Fitting a minibinder to an acidic helix of a YCII-related protein

An aspartate sits midway along a surface helix of the target, a bacterial YCII-related domain-containing protein, with its negative charge set between a leucine and a valine. More charged residues lie toward one end of the site and a group of isoleucines toward the other. The binder is a helical protein of 71 residues. All structures and binding effects described here are computed, and none is measured.

Target sequence: MQFIVIGRDGTDEGAMARRQAVRDNHLALAQKLKAEGKMLYAAALLDEEERMVGSAMFMEFEDRAALDAWLDVEPYIIGDVWRDIEVTQCKIPSFIKP

Starting binder sequence: MEEELRRILREHIPDISEEDLEGLVEAAREAVRKGERPERGIYEFFRKLGPNVYRLPEEARRRIREMIRAR

Computed backbone of the complex, before any changes:
Amino acid sequence: MQFIVIGRDGTDEGAMARRQAVRDNHLALAQKLKAEGKMLYAAALLDEEERMVGSAMFMEFEDRAALDAWLDVEPYIIGDVWRDIEVTQCKIPSFIKP
Amino acid sequence: MEEELRRILREHIPDISEEDLEGLVEAAREAVRKGERPERGIYEFFRKLGPNVYRLPEEARRRIREMIRAR
Repeated sequence: MQFIVIGRDGTDEGAMARRQAVRDNHLALAQKLKAEGKMLYAAALLDEEERMVGSAMFMEFEDRAALDAWLDVEPYIIGDVWRDIEVTQCKIPSFIKP
Repeated sequence: MEEELRRILREHIPDISEEDLEGLVEAAREAVRKGERPERGIYEFFRKLGPNVYRLPEEARRRIREMIRAR
């Protein structure tokens, strides 16, 4: 099953500090998920001033329970970086899929 | 739900303070109350759980999500 996961950062003055505090943990988990074929693509969302305001990820898991198991331990959720999380099931055309 | 949740949390986090335990129970109650979109409340619950999330086996975390979603 494939999903688009959009996390949006808080807009308060502490938001960037919270992102920085857990960034290494987030990237370590992301590298593991990529190696396992579960994180297909990821990008930081930027505003017009190129500041990081969120994250967008294309994910592939066996089922919704496997996605939930990831989000339970995601450093950007636990560390209060993403304050709005949207999950949408999707289908990536095979010629697009990395 | 609340008594099963307390049992799960005490089993896996035996050093949890009563204040933190009741805070997590309240967070779960609020997640249920939000109705049609419990997912935001589930994320708030696991955020409040913080590093203790790693002390819960996946099955325990799944059971907590099921309890919140069933309401």

That aspartate is target Asp72. In the starting model, binder helix 5 presents Arg61, Arg65 and Arg69 to the acidic patch it forms with Asp68. Binder helices 3 and 4 cover the target's nonpolar Leu71, Val73, Ile77, Ile78 and Ile85. Each step mutates the running best, the best design found so far, and is compared with it.

Step 1 makes R69Q, and predicted binding afterward is about the same. Binder Arg69, in helix 5, forms a salt bridge with target Asp68 but also lies near the positive target Arg64. Glutamine makes no lasting contact, so losing an attraction and a repulsion may roughly cancel. The starting design stays.

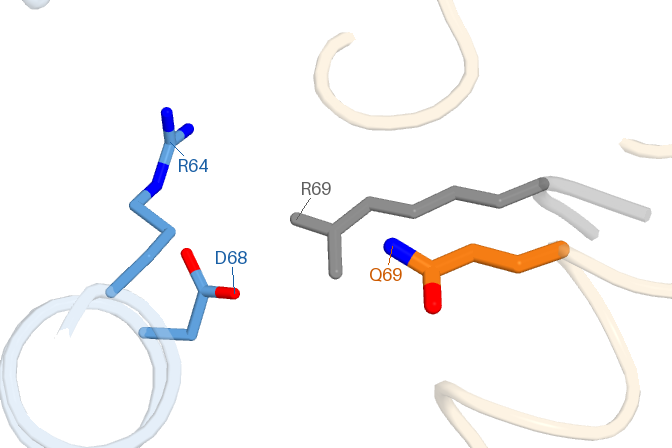
R69Q beside target Arg64 and Asp68, with the old side chain gray, the new one orange and target residues blue. Here and below, any dashes link polar atoms that lie close in one sampled model; the text counts only contacts that most of the models share.

Step 2 looks at Y54R, and the computed verdict is strongly unfavorable. Binder Tyr54, in helix 4, rests against target Val73 and Ile78 and hydrogen bonds to the Val73 backbone. The arginine variant has no reliable docked position. A flexible, charged side chain is probably a poor substitute for a ring on this nonpolar patch, and tyrosine stays.

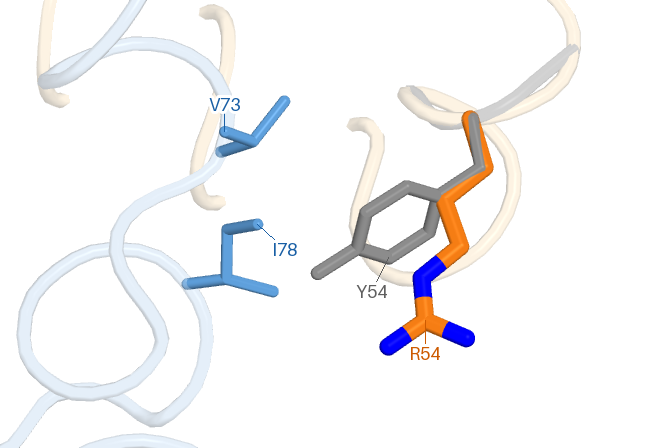
Y54R laid onto the earlier design's pose, with target Val73 and Ile78.

With F46I in step 3, the binder is predicted to grip the target far better. Binder Phe46, in helix 3, presses its ring against the charged target Asp72, whereas isoleucine meets target Ile77 and Ile78. The smaller, branched side chain plausibly fits this space better, even though binder Arg47 loses a hydrogen bond to the target Ile77 backbone. F46I is carried forward.

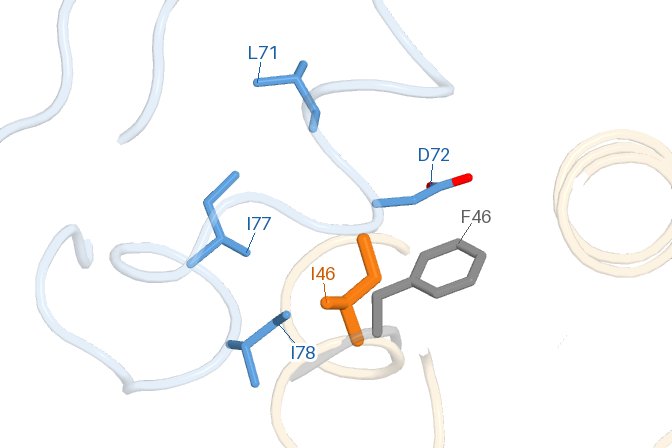
F46I with target Leu71, Asp72, Ile77 and Ile78.

Step 4 combines Y43F+E58R, and the predicted consequence is greatly weakened binding. In binder helix 3, Phe43 still touches target Leu71, Ile77 and Ile85, and in helix 5, Arg58 touches target Ala69 as glutamate does. Binder Ile46 loses contact with target Ile78, which hardly explains so large a drop. The missing hydroxyl or the reversed charge could be responsible, and neither mutation is kept.

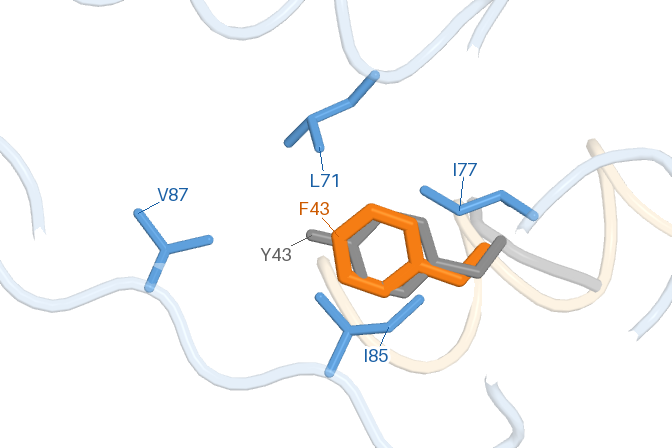
Y43F with target Leu71, Ile77, Ile85 and Val87.

Step 5 puts R61K+R65D on the binder, and modelled binding is far down against the running best. In helix 5, Arg61 pairs with target Asp72, and Arg65 with both Asp68 and Asp72. The variant cannot be placed with confidence. An aspartate facing these acids would probably be repelled, although the lysine may share the blame. Both arginines stay.

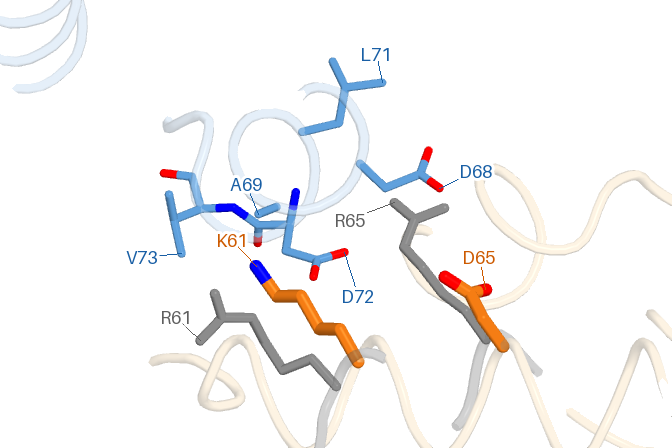
R61K+R65D laid onto the earlier design's pose, with target Asp68, Ala69, Leu71, Asp72 and Val73.

In step 6, the calculations indicate that E58P is roughly neutral toward complex formation. Binder Glu58 touches target Ala69, and proline gives up that contact, which therefore seems dispensable. The position is early in helix 5, where proline tends to be least disruptive. The running best is unchanged.

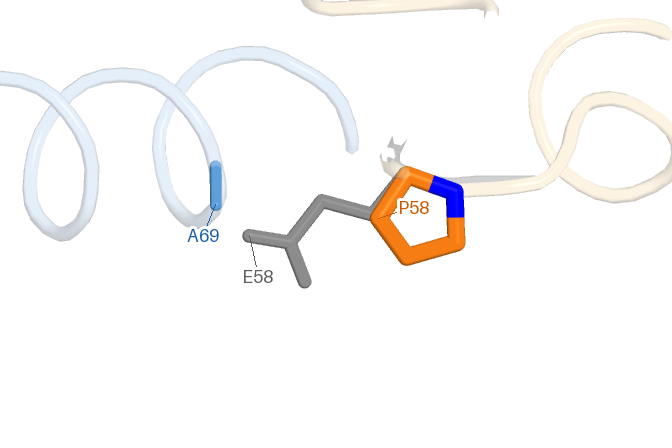
E58P with target Ala69.

Step 7 makes R65Y, after which predicted binding is much weaker. Tyrosine cannot form the salt bridges that binder Arg65 makes with target Asp68 and Asp72, and no dependable complex emerges. Its large ring may be unable to fit against these acids while offering useful polar contacts in exchange. The mutation is dropped.

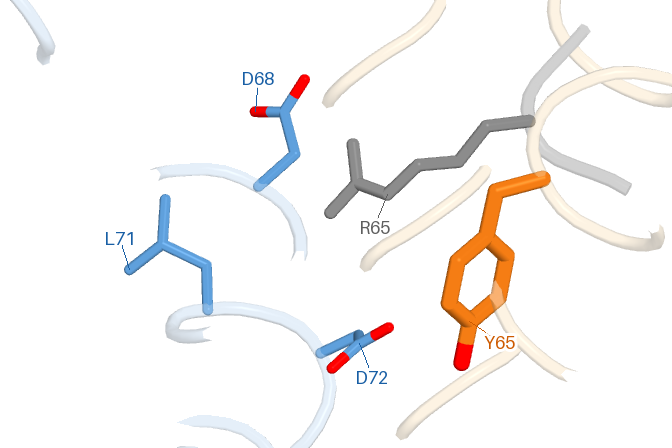
R65Y with target Asp68, Leu71 and Asp72.

For R61V+R65A in step 8, the computed verdict is strongly unfavorable. Small nonpolar side chains replace the helix 5 arginines that pair with target Asp68 and Asp72, and the binder's placement becomes uncertain. The likely cost is leaving these carboxylates short of polar partners, though it cannot be divided between the mutations. Neither is kept.

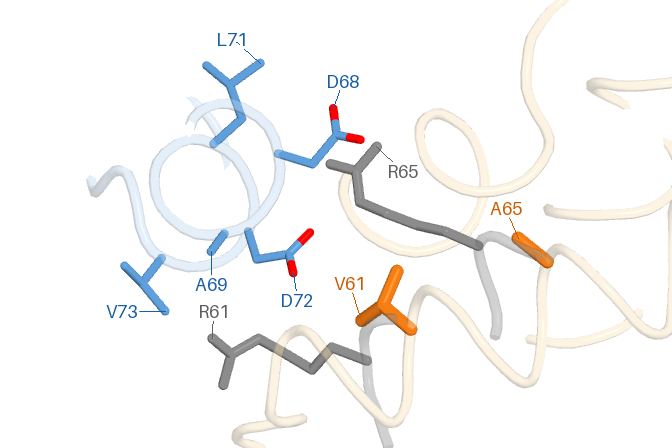
R61V+R65A laid onto the earlier design's pose, with target Asp68, Ala69, Leu71, Asp72 and Val73.

With R47K in step 9, the binder is expected to grip the target better. From helix 3, Arg47 reaches a target loop, forming a salt bridge with Asp80 and a hydrogen bond to the Trp82 backbone. Lysine preserves both and also lies against target Ile77. Added packing with no loss of charge may explain the gain, and R47K joins F46I in the running best.

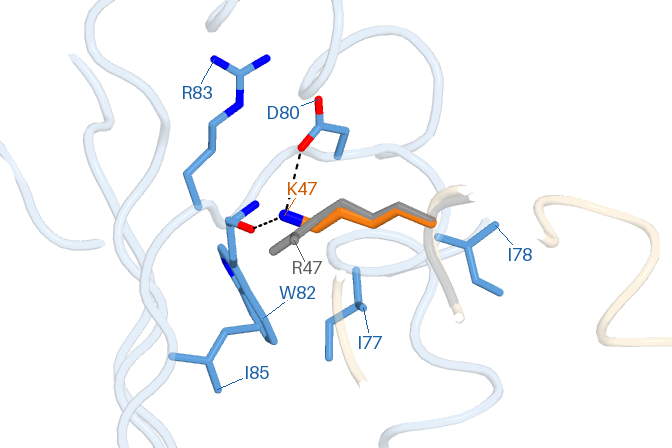
R47K with target Ile77, Ile78, Asp80, Trp82, Arg83 and Ile85.

Step 10 makes V53L, with greatly weakened binding as the predicted consequence. Binder Val53, in helix 4, sits against target Ile78, while the leucine variant finds no convincing fit. Both side chains are nonpolar, so the result suggests too little room for the longer one. Valine stays.

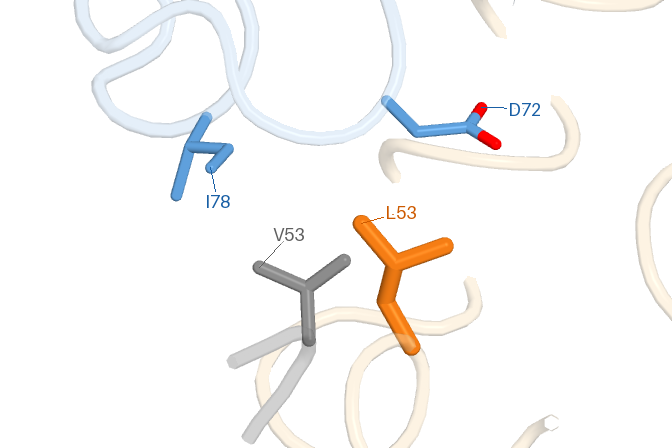
V53L with target Asp72 and Ile78.

Step 11 puts P38D+E39D on the binder, and modelled binding is essentially flat against the running best. Loop residue Pro38 has no stable target contact, and aspartate there only grazes target Ile85. In helix 3, Asp39 retains both the glutamate's salt bridge to target Arg64 and its proximity to the like-charged target Asp68. The interface changes little, and the pair is not adopted.

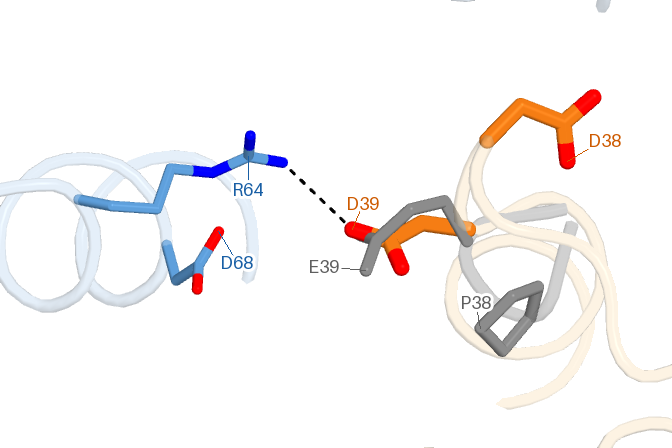
P38D+E39D with target Arg64 and Asp68.

In step 12, the calculations indicate that P51K+R65K+R69A strongly disfavors complex formation. Binder Pro51, in helix 4, only brushes target Ile78, while binder Arg65 and Arg69 both pair with target Asp68. The variant yields no trustworthy arrangement. Poorer pairing with the acidic helix is one possible cause, and loss of proline's backbone constraint is another. The set is discarded.

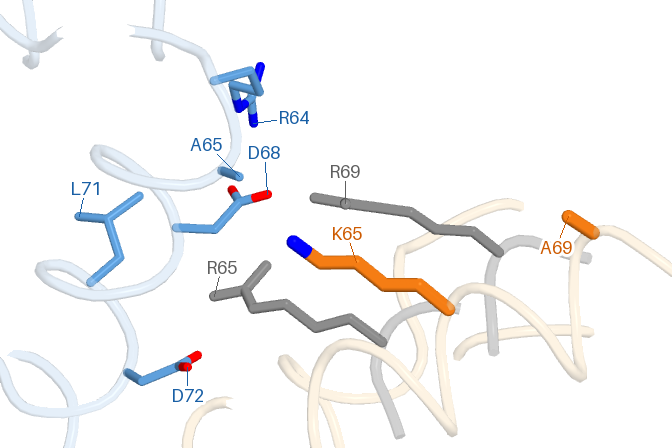
R65K+R69A laid onto the earlier design's pose, with target Arg64, Ala65, Asp68, Leu71 and Asp72.

Step 13 makes Y43F+R61Y+R69P, and predicted binding is much weaker. The mutations remove the hydroxyl of binder Tyr43 and the charges that binder Arg61 and Arg69 offer to target Asp72 and Asp68, respectively. Proline may also distort the end of helix 5. Without a reliable model of the complex, these remain possibilities, and the running best stands.

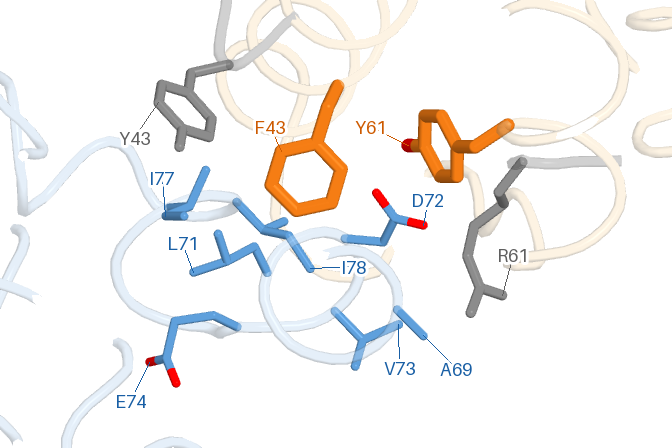
Y43F+R61Y laid onto the earlier design's pose, with target Ala69, Leu71, Asp72, Val73, Glu74, Ile77 and Ile78.

Step 14 looks at P38D+E39D+V53A, and the computed verdict is favorable. Binder Ala53 still touches target Ile78, binder Asp38 makes no lasting contact, and binder Asp39 keeps its bridge to target Arg64 while clearing Asp68. Binder Arg61 and Arg65 gain packing against target Val73 and Asp72, respectively, although Arg65 loses a hydrogen bond to the target Asp68 backbone and binder Lys47 nears the positive target Arg83.

Because P38D+E39D alone is neutral in step 11, the comparison points to V53A, at least in their company. Read alongside V53L, it suggests that a smaller side chain lets the surfaces settle closer. All three mutations are carried forward.

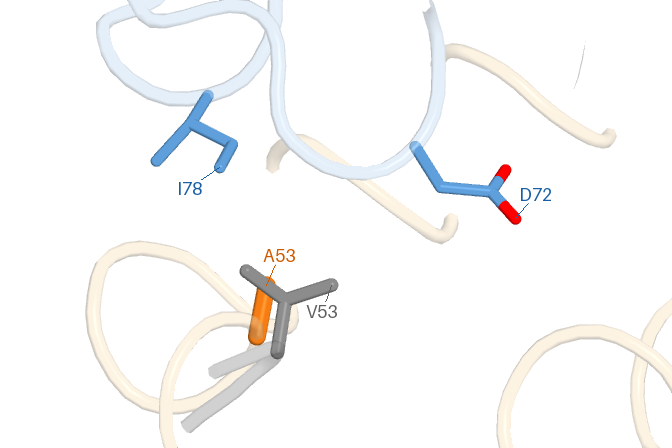
V53A with target Asp72 and Ile78.

With L24I+R65H in step 15, the binder is predicted to grip the target better. Position 24, in helix 2, has no stable target contact before or after. Binder His65 gives up arginine's salt bridges but still lies against target Asp68 and Asp72, hydrogen bonds to Asp72 and also touches target Ala65. Elsewhere, binder Tyr43 gains a hydrogen bond to target Arg64 and leaves Ile77, and binder Ile46 shifts from target Ile77 and Ile78 to Leu71 and Asp72.

A compact polar ring may fit where the larger tyrosine does not, but a contribution from L24I cannot be excluded. Both mutations enter the running best.

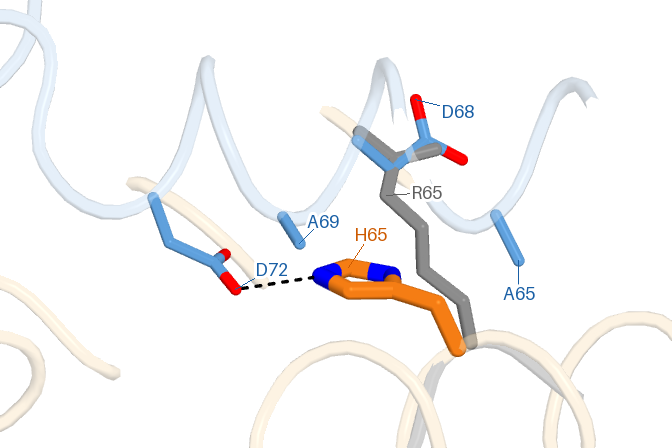
R65H with the old binder laid onto the new pose, showing target Ala65, Asp68, Ala69 and Asp72.

Step 16 combines I46F+R62Q+H65R, and the predicted consequence is greatly weakened binding. Binder Phe46 touches target Asp72 but loses Leu71. In the running best, Arg62 of helix 5 forms salt bridges with target Glu62 and Asp63, whereas glutamine holds no steady contact. Binder Arg65 pairs with target Asp72 but lacks histidine's contact with Ala65, and the hydrogen bond from binder Tyr43 to target Arg64 disappears. Any of these losses could matter, and the set is dropped.

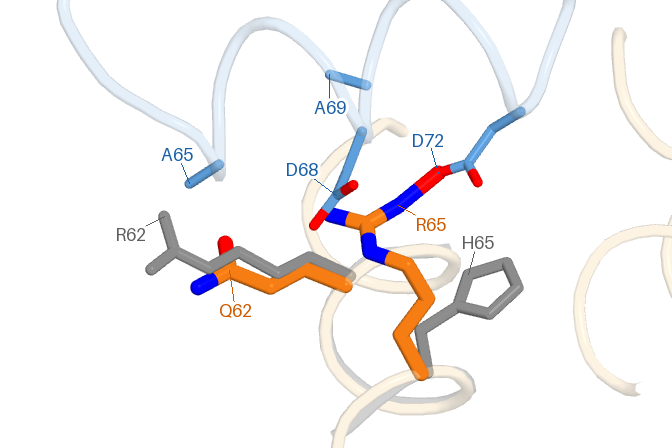
R62Q+H65R with the old binder laid onto the new pose, showing target Ala65, Asp68, Ala69 and Asp72.

Step 17 puts Y43V+I46E+R61L on the binder, and modelled binding falls far below the running best. Valine lacks the reach of binder Tyr43 toward target Arg64, Leu71 and Ile85. Glutamate places a negative charge where binder Ile46 meets target Leu71 and Asp72, while leucine removes the salt bridge from binder Arg61 to that same aspartate. Each is plausibly harmful, but the variant has no dependable docked structure to distinguish them. None is kept.

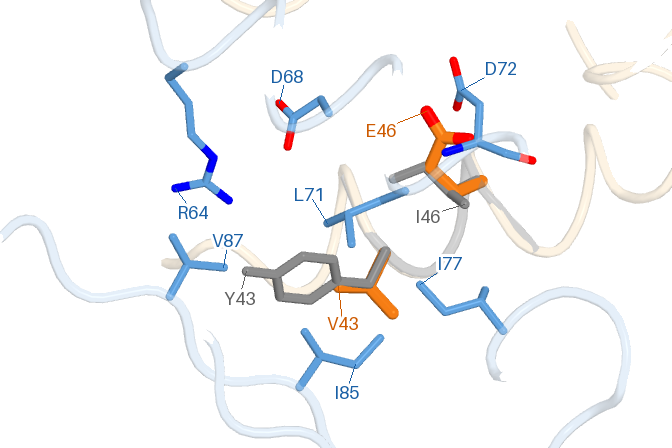
Y43V+I46E laid onto the earlier design's pose, with target Arg64, Asp68, Leu71, Asp72, Ile77, Ile85 and Val87.

The best design overall comes from step 15. It carries L24I+P38D+E39D+F46I+R47K+V53A+R65H, has a confidently modelled interface, and is predicted to bind far better than the start.

Final binder sequence: MEEELRRILREHIPDISEEDLEGIVEAAREAVRKGERDDRGIYEFIKKLGPNAYRLPEEARRRIHEMIRAR

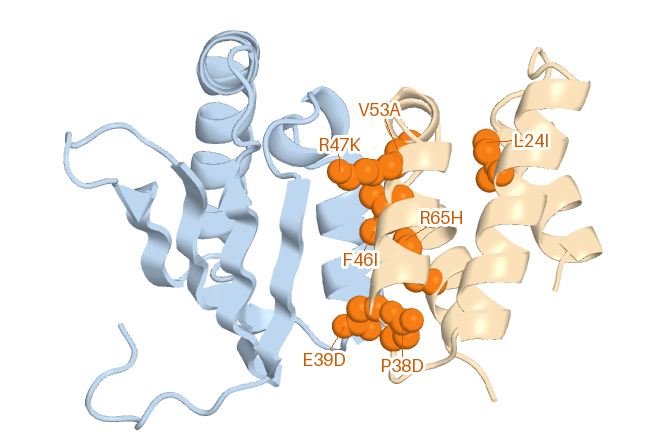
The whole final complex, with the target pale blue, the binder pale orange and side chains that differ from the start as orange spheres.

The predictions favor a binder that lines the target's acidic stretch with positive or hydrogen-bonding side chains. Binder Arg61 and His65 engage target Asp72, and binder Arg62 reaches target Glu62 and Asp63, although the two arginines are only tested in combinations. Binder position 65 accommodates histidine or arginine, while Glu58 and Arg69 each tolerate a replacement in earlier designs.

Around the nonpolar patch, the predictions favor isoleucine over phenylalanine at binder position 46, a small residue such as alanine at 53, and tyrosines at 43 and 54. At the edges, an acid at binder position 39 pairs with target Arg64, and lysine is preferred to arginine at 47, though its contacts do not persist in the final model. The clearest things to avoid on the binder are extra bulk at 53, arginine at 54 and tyrosine at 65. Combinations that remove Arg61 or Tyr43, or aim an acid at target Asp72, are also predicted to bind much more weakly.